# A nanobody against a plasmid stabilization protein

The site on this plasmid stabilization protein is chemically mixed. Its helices and a short strand set nonpolar side chains, which are favorable to bury, beside charged and polar ones, which are costly to strip of water. A binder has to accommodate both.

All structures and binding outcomes here are computational predictions, untested by experiment.

Target sequence: MPARKKRLEWSKTALAELAEGMVFYAERNPDAARRMLQEINKAALSLIAPTLPASGRPGRVPGTRELVLGRRTPYTIIFQAQPDGVTVVVLSVMHHAREYP

Starting nanobody: DVQLVESGGGLVQAGGSLRLSCAASGFTSGNSLDYWGRQAPGKGREWVSGIVSSTDSTAYASSVKGRFTISRDNAKNTLYLQMNNLKPEDTALYYCARQELWSEDGFPEYWGQGTQVTVSS

Computed backbone of the complex, before any changes:
């Protein structure tokens, strides 16, 4: 039996946070903004990779997990696998300087 | 493939208004940051305003906040920038862009060719 294909969904909150962060960086350093967006996309896609998907660490909010990006991209992806076994929802994309939870 | 075409630029007196349009053709994922940038003569590119296509969340550069309004018509696949109380320093080539927020191929970014806005004093 072929493995079920996982899919990635983004919450409205995560999309708004990403847009706000990209506005902030694009006003200051457009090249950095593009690189950070690419790194965030790669990290998020790794959560649904067909082999060896990234699992992150247990999140500070019960029921969530966190995938922490490197120093050059100071964001943490907060996510949750859904009960259907195939969907991963990105709940938040949190800049490390912001308070969390 | 996505193509973006701007229109609505022109010559306007200070204090006037213009509405820019950016017609998009091609597929939309629904997970993009659509935005306007501008480039004045002899200056680098400046980010002006953006809207997240799936949530209609908006953001504005401080230099235009309160004067410019970004909006999107999903039925027409068109992005708008309403520019009010224009100032000579708003003179620039205005371009629209679409930045995919999620893609298997990384973060493709599509750009229009731009439309000139000239504000006379």

Numbering is sequential along each chain, without an antibody scheme. Substitutions are always in the binder, and each variant is compared with the reference, the best design so far.

## CDR3 and its neighboring loops

Binder Phe107, in CDR3, rests against target Leu37 and Asn41. Does the nanobody attach better after Phe107→Asp?

No, it is predicted to attach far less well, and it cannot be placed reliably on the target. A short, charged side chain is probably a poor replacement for a ring that covers leucine.

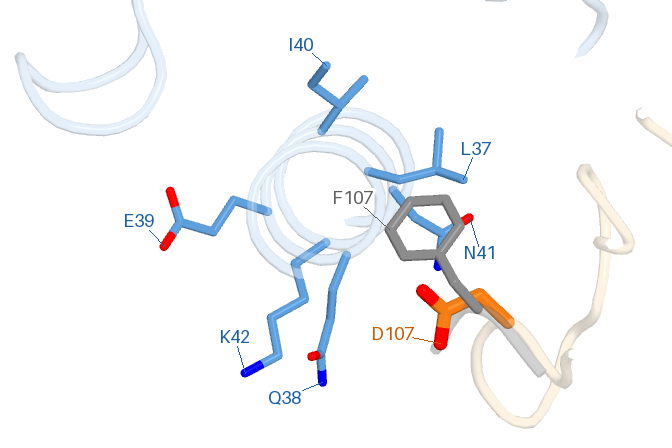
Phe107→Asp, overlaid on the reference pose, with the old side chain gray, the new one orange and target residues Leu37 to Lys42 blue. Each close-up shows one of several predicted models, with close polar atoms joined by dashes; the discussion ignores those that don't recur across predictions.

Binder Ser54 has no lasting contact, Ala59 grazes target Val23, and binder Trp102 grazes target Trp10. Are Ser54→Asp, Ala59→Val and Trp102→Phe together a gain, a loss or a wash?

A predicted wash, so the reference stays. In a shifted pose, Asp54 remains free, Val59 meets target Ala19, Glu20 and Val23, and Phe102 reaches target Leu8, Trp10 and Leu45. Binder Phe107 leaves target Leu37, however, so gains and losses may cancel.

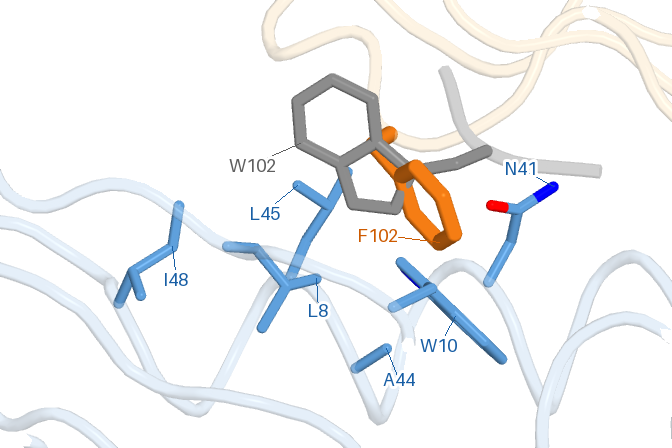
Trp102→Phe near target Leu8, Trp10, Asn41 and Leu45.

Binder Leu101 lies against target Leu18. Is the Leu101→Glu variant a stronger or weaker binder than the reference?

Far weaker, by prediction, with no dependable bound arrangement. The likely cost is trading a contact between two leucines for a charge on nonpolar surface.

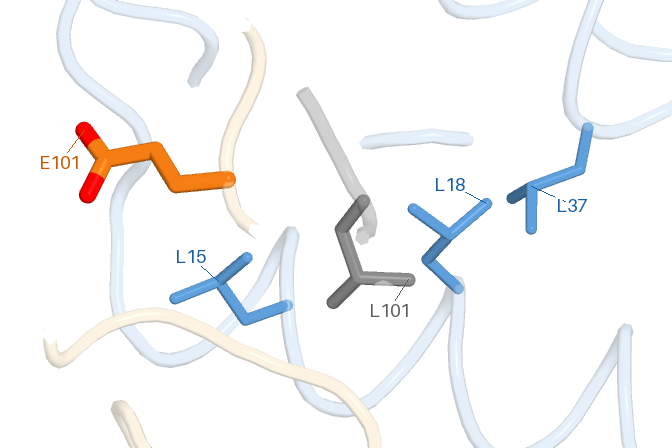
Leu101→Glu, overlaid on the reference pose, with target Leu15, Leu18 and Leu37.

Binder Tyr35 and Ser103 have no steady partners, while Phe107 touches target Leu37 and Asn41. What is the call on Tyr35→Arg, Ser103→Ile and Phe107→Trp: keep, cut or indifferent?

Cut, since predicted binding worsens greatly. No trustworthy pose emerges. Tryptophan may be too bulky here, but either accompanying substitution could be responsible.

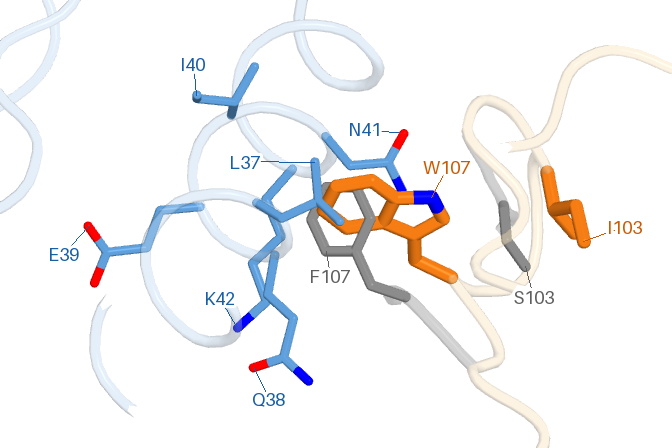
Phe107→Trp and Ser103→Ile with target residues Leu37 to Lys42.

## CDR1 and the base of CDR3

Binder Asn31 brushes target Leu15, and binder Glu100 makes no consistent contact. Is Asn31→Val with Glu100→Arg deleterious to binding?

No, the pair is predicted to be advantageous, and this variant becomes the reference. Val31 settles against target Leu15, Arg100 finds no partner, and binder Tyr35 gains a hydrogen bond to target Arg34. Matching valine to leucine is the plausible benefit, though neither substitution is tested alone.

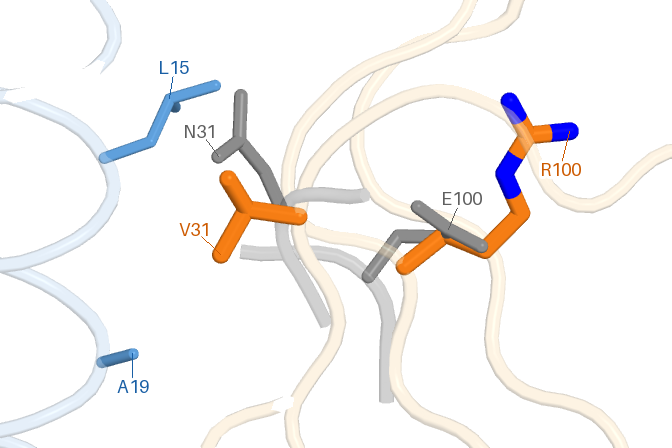
Asn31→Val and Glu100→Arg with target Leu15 and Ala19, the old binder overlaid on the new pose.

Binder Val31 now touches target Leu15, and binder Gln99 touches target Leu37. Would a colleague be justified in expecting poorer binding from Val31→Thr with Gln99→Phe?

No, computed binding is comparable, and neither is carried forward. Thr31, branched like valine, preserves its contact, while Phe99 lies against target Arg34 and Leu37. Shape may matter as much as polarity at position 31, although opposing effects could be hidden.

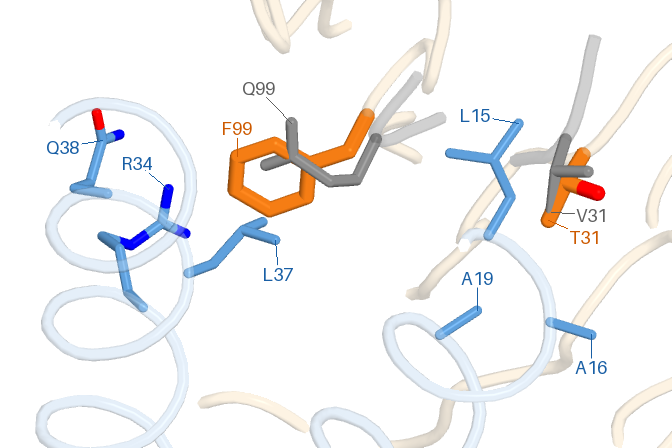
Val31→Thr and Gln99→Phe near target Leu15, Arg34 and Leu37.

## CDR3 between helices and strand

In this reference, binder Leu101 contacts target Ala19 and Leu37, and binder Phe107 contacts target Trp10, Leu18, Leu37 and Asn41. Does the nanobody attach better after Leu101→Phe and Phe107→Ile?

No, it is modelled to attach less well. Phe101 takes up target Leu18, Leu37 and Asn41, while Ile107 meets only the polar target residues Gln38 and Asn41. A backbone hydrogen bond from binder Tyr60 to target Glu27 also disappears. A ring at 101 apparently does not make up for the one removed from 107.

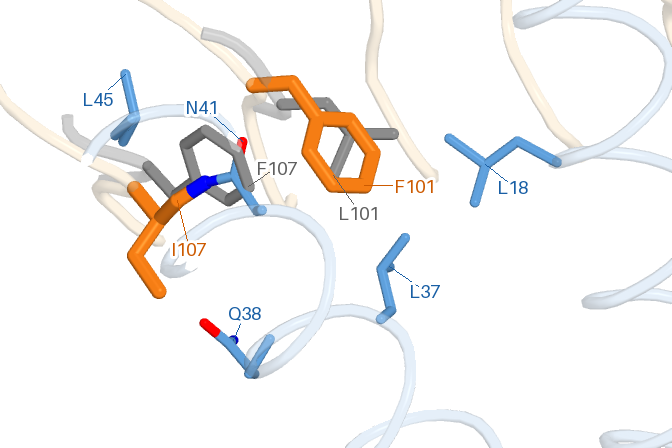
Leu101→Phe and Phe107→Ile near target Leu18, Leu37, Gln38 and Asn41, the old binder overlaid on the new pose.

Binder Phe107 starts with the same four partners. Is Phe107→Asn alone a gain, a loss or a wash?

A predicted loss. Asn107 retains only target Asn41. The pose shifts, adding CDR2 contacts but parting binder Leu33, Tyr35 and Trp47 from target Val23, Arg34 and Pro30, respectively. The ring seems to help position the whole nanobody in a way a small amide cannot.

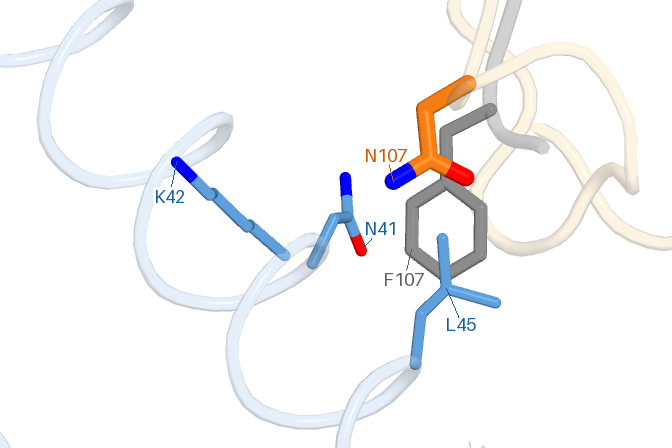
Phe107→Asn near target Asn41, Lys42 and Leu45, the old binder overlaid on the new pose.

Binder Asp105 sits in CDR3 without a stable target contact. Is the Asp105→Gly variant stronger or weaker than the reference?

Stronger in the prediction, and it becomes the reference. Gly105 only skims target Trp10, but binder Ser103 now forms a backbone-to-backbone hydrogen bond with that strand residue. Glycine permits unusual backbone angles, which may let the loop approach the strand.

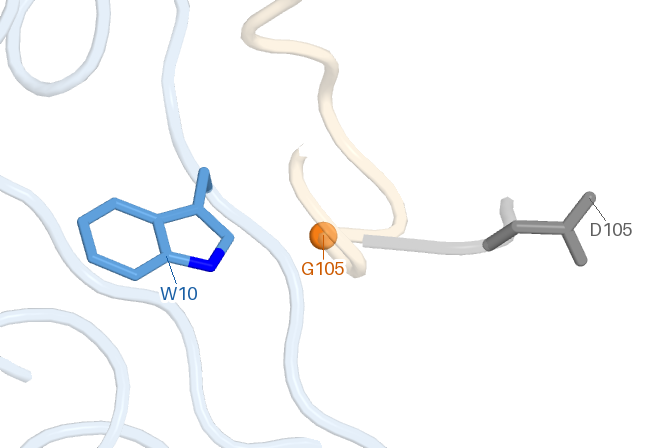
Asp105→Gly beside target Trp10, the old binder overlaid on the new pose.

## CDR2 and the helical face

Binder Asp56, in CDR2, also lacks a regular partner. Should Asp56→Gly be kept, cut or regarded with indifference?

With indifference, as predicted binding is flat and the reference stands. Gly56 is no more engaged than aspartate was, suggesting that glycine's value depends on its location.

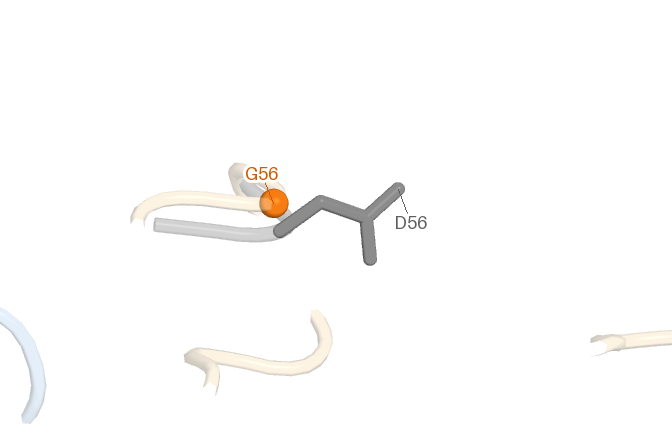
Asp56→Gly, with no target residue near enough to draw.

Binder Ala59 touches target Val23 and Glu27, whereas binder Asp56 and Arg100 have no steady partners. Is combining Asp56→Gly, Ala59→Lys and Arg100→Glu deleterious?

No, it is computed to be advantageous, and all three enter the reference. Lys59 keeps alanine's partners, and the other two positions remain unengaged. Binder Leu101 trades target Leu15 for Leu37, and binder Tyr60 loses its backbone hydrogen bond to target Glu27. Lysine near that glutamate may be electrostatically favorable, but the contacts do not settle the cause.

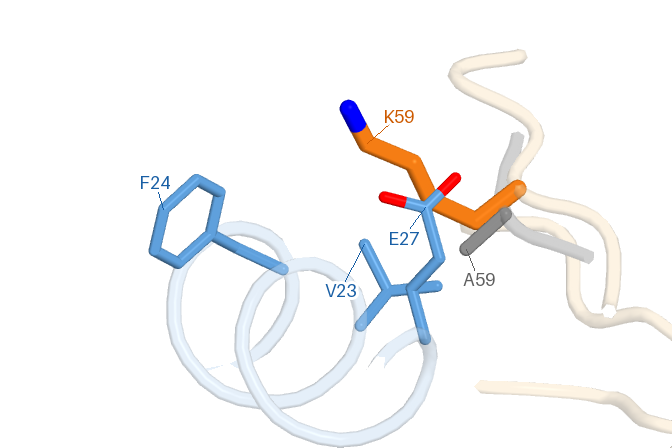
Ala59→Lys beside target Val23, Phe24 and Glu27.

Binder Val52 covers target Ala19, Glu20 and Val23, and binder Leu101 covers target Leu18, Ala19 and Leu37. Would a colleague be justified in expecting poorer binding from Val52→Ile with Leu101→Trp?

Yes, predicted binding is far poorer. Ile52 keeps the same partners and Trp101 adds target Leu15 and Met22. Among other changes, binder Thr55 loses its hydrogen bond to target Glu20, and binder Trp47 leaves target Pro30. The extra bulk may disturb the surrounding fit even as it adds contacts.

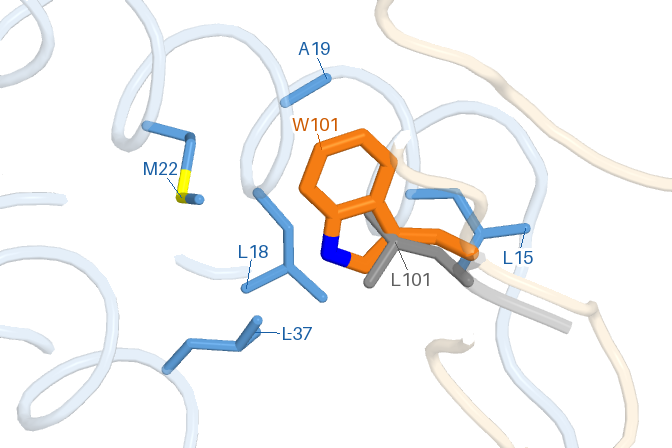
Leu101→Trp among target Leu15, Leu18, Ala19, Met22 and Leu37.

Binder Val31 rests on target Leu15, and binder Val52 on target Ala19, Glu20 and Val23. Does attachment improve after Val31→Phe and Val52→Tyr?

No, expected attachment is much worse. Phe31 spreads over target Lys12, Leu15 and Ala16, but Tyr52 holds only target Ala19. Binder Thr55 stops packing against target Glu20, and binder Ser57 loses its hydrogen bond there. One or both rings are probably too large to sit closely against this helix.

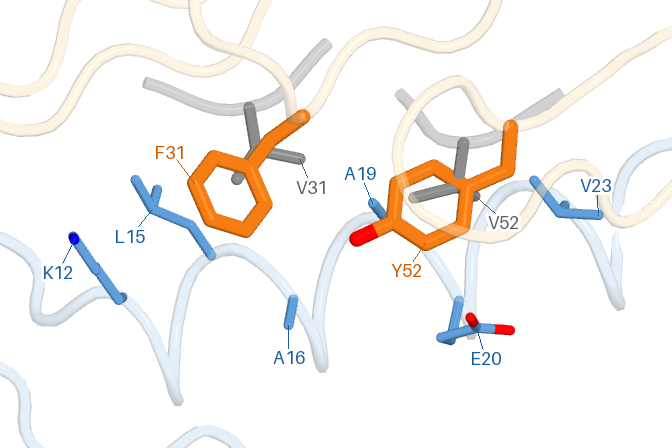
Val52→Tyr and Val31→Phe near target Lys12, Leu15, Ala19, Glu20 and Val23.

## The CDR2 rim and the CDR3 aromatics

Binder Ser54 just reaches target Ala16, while binder Phe107 nestles among target Trp10, Leu15, Leu18, Leu37 and Asn41. Is Ser54→Gly with Phe107→Tyr a gain, a loss or a wash?

A large predicted loss. Gly54 has no lasting contact, and Tyr107 touches target Leu37, Gln38 and Asn41, abandoning the other nonpolar partners. Its hydroxyl may be hard to bury, though glycine could also loosen CDR2, where Thr55 no longer packs against target Glu20.

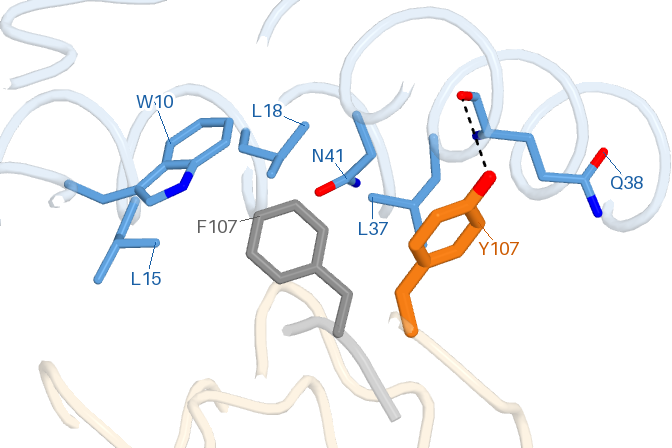
Phe107→Tyr with target Trp10, Leu15, Leu18, Leu37, Gln38 and Asn41.

Binder Trp102 makes glancing contact with target Trp10 and Leu15. Is the Trp102→Leu variant stronger or weaker?

Neither, as it is predicted to be about on par with the reference, which stays. Leu102 touches the same residues just as lightly, so the large ring probably contributes little.

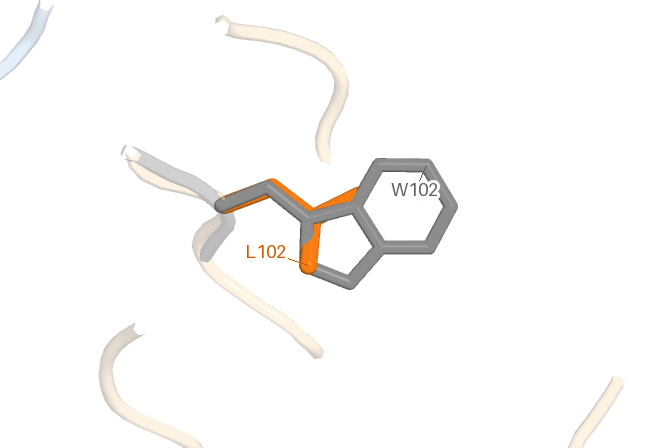
Trp102→Leu, with no target residue close enough to show.

Binder Ser54 again borders target Ala16, and binder Phe107 occupies the cluster around target Trp10 and Leu37. What is the call on Ser54→Glu with Phe107→Met: keep, cut or indifferent?

Indifferent, since modelled binding is flat, and neither is adopted. Glu54 forms a salt bridge with target Lys12, and Met107 retains all the ring's partners except target Leu15. Flexible, nonpolar methionine seems a workable stand-in, although the salt bridge may mask a cost.

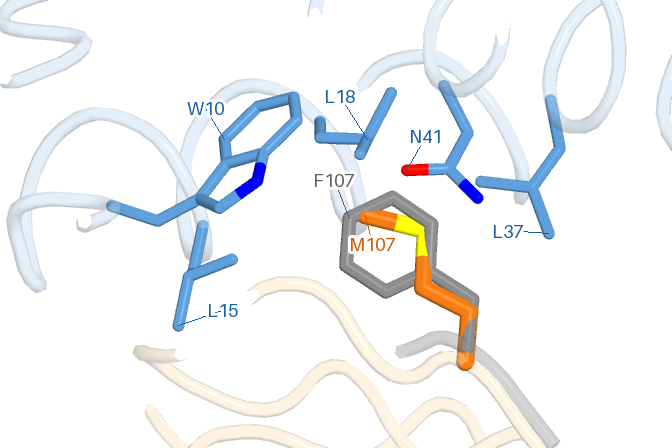
Phe107→Met among target Trp10, Leu15, Leu18, Leu37 and Asn41.

## The whole interface

The best design carries Asn31→Val, Asp56→Gly, Ala59→Lys and Asp105→Gly, with position 100 back at glutamate. It is predicted to bind far better than the start, in a confidently modelled interface.

Final sequence: DVQLVESGGGLVQAGGSLRLSCAASGFTSGVSLDYWGRQAPGKGREWVSGIVSSTGSTKYASSVKGRFTISRDNAKNTLYLQMNNLKPEDTALYYCARQELWSEGGFPEYWGQGTQVTVSS

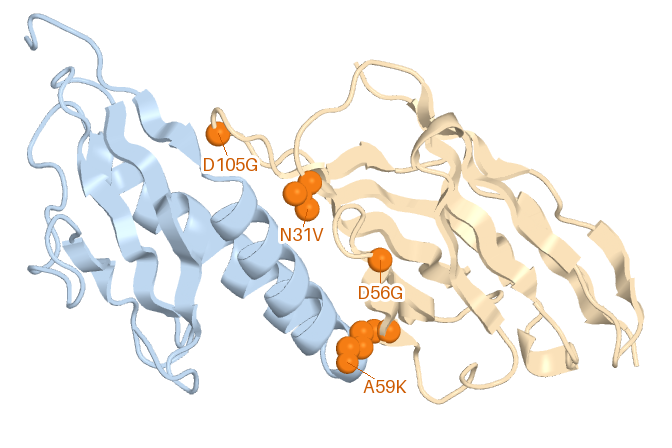
The final complex, with the target pale blue, the binder pale orange and side chains that differ from the start as orange spheres.

The predictions favor a nonpolar CDR3 core, with Leu101 and Phe107 covering target Leu18 and Leu37 and the ring also reaching target Trp10. Methionine at 107 is tolerated, at least alongside Glu54. Glycine is favored at 105, where it accompanies backbone pairing between binder Ser103 and the target strand.

Along the helix, they favor compact side chains such as valine at binder positions 31 and 52, supported by Leu33 and Trp47. Polar partners surround this core: binder Thr55 and Ser57 meet target Glu20, binder Lys59 and Lys65 meet target Glu27, and binder Tyr35 and Glu109 meet target Arg34.

They disfavor acidic residues at 101 or 107 and asparagine at 107. Variants with aromatic rings at 31, 52 or 101, or with isoleucine, tyrosine or tryptophan at 107, also fare worse, though each carries more than one substitution. Close fit appears to matter more here than added bulk.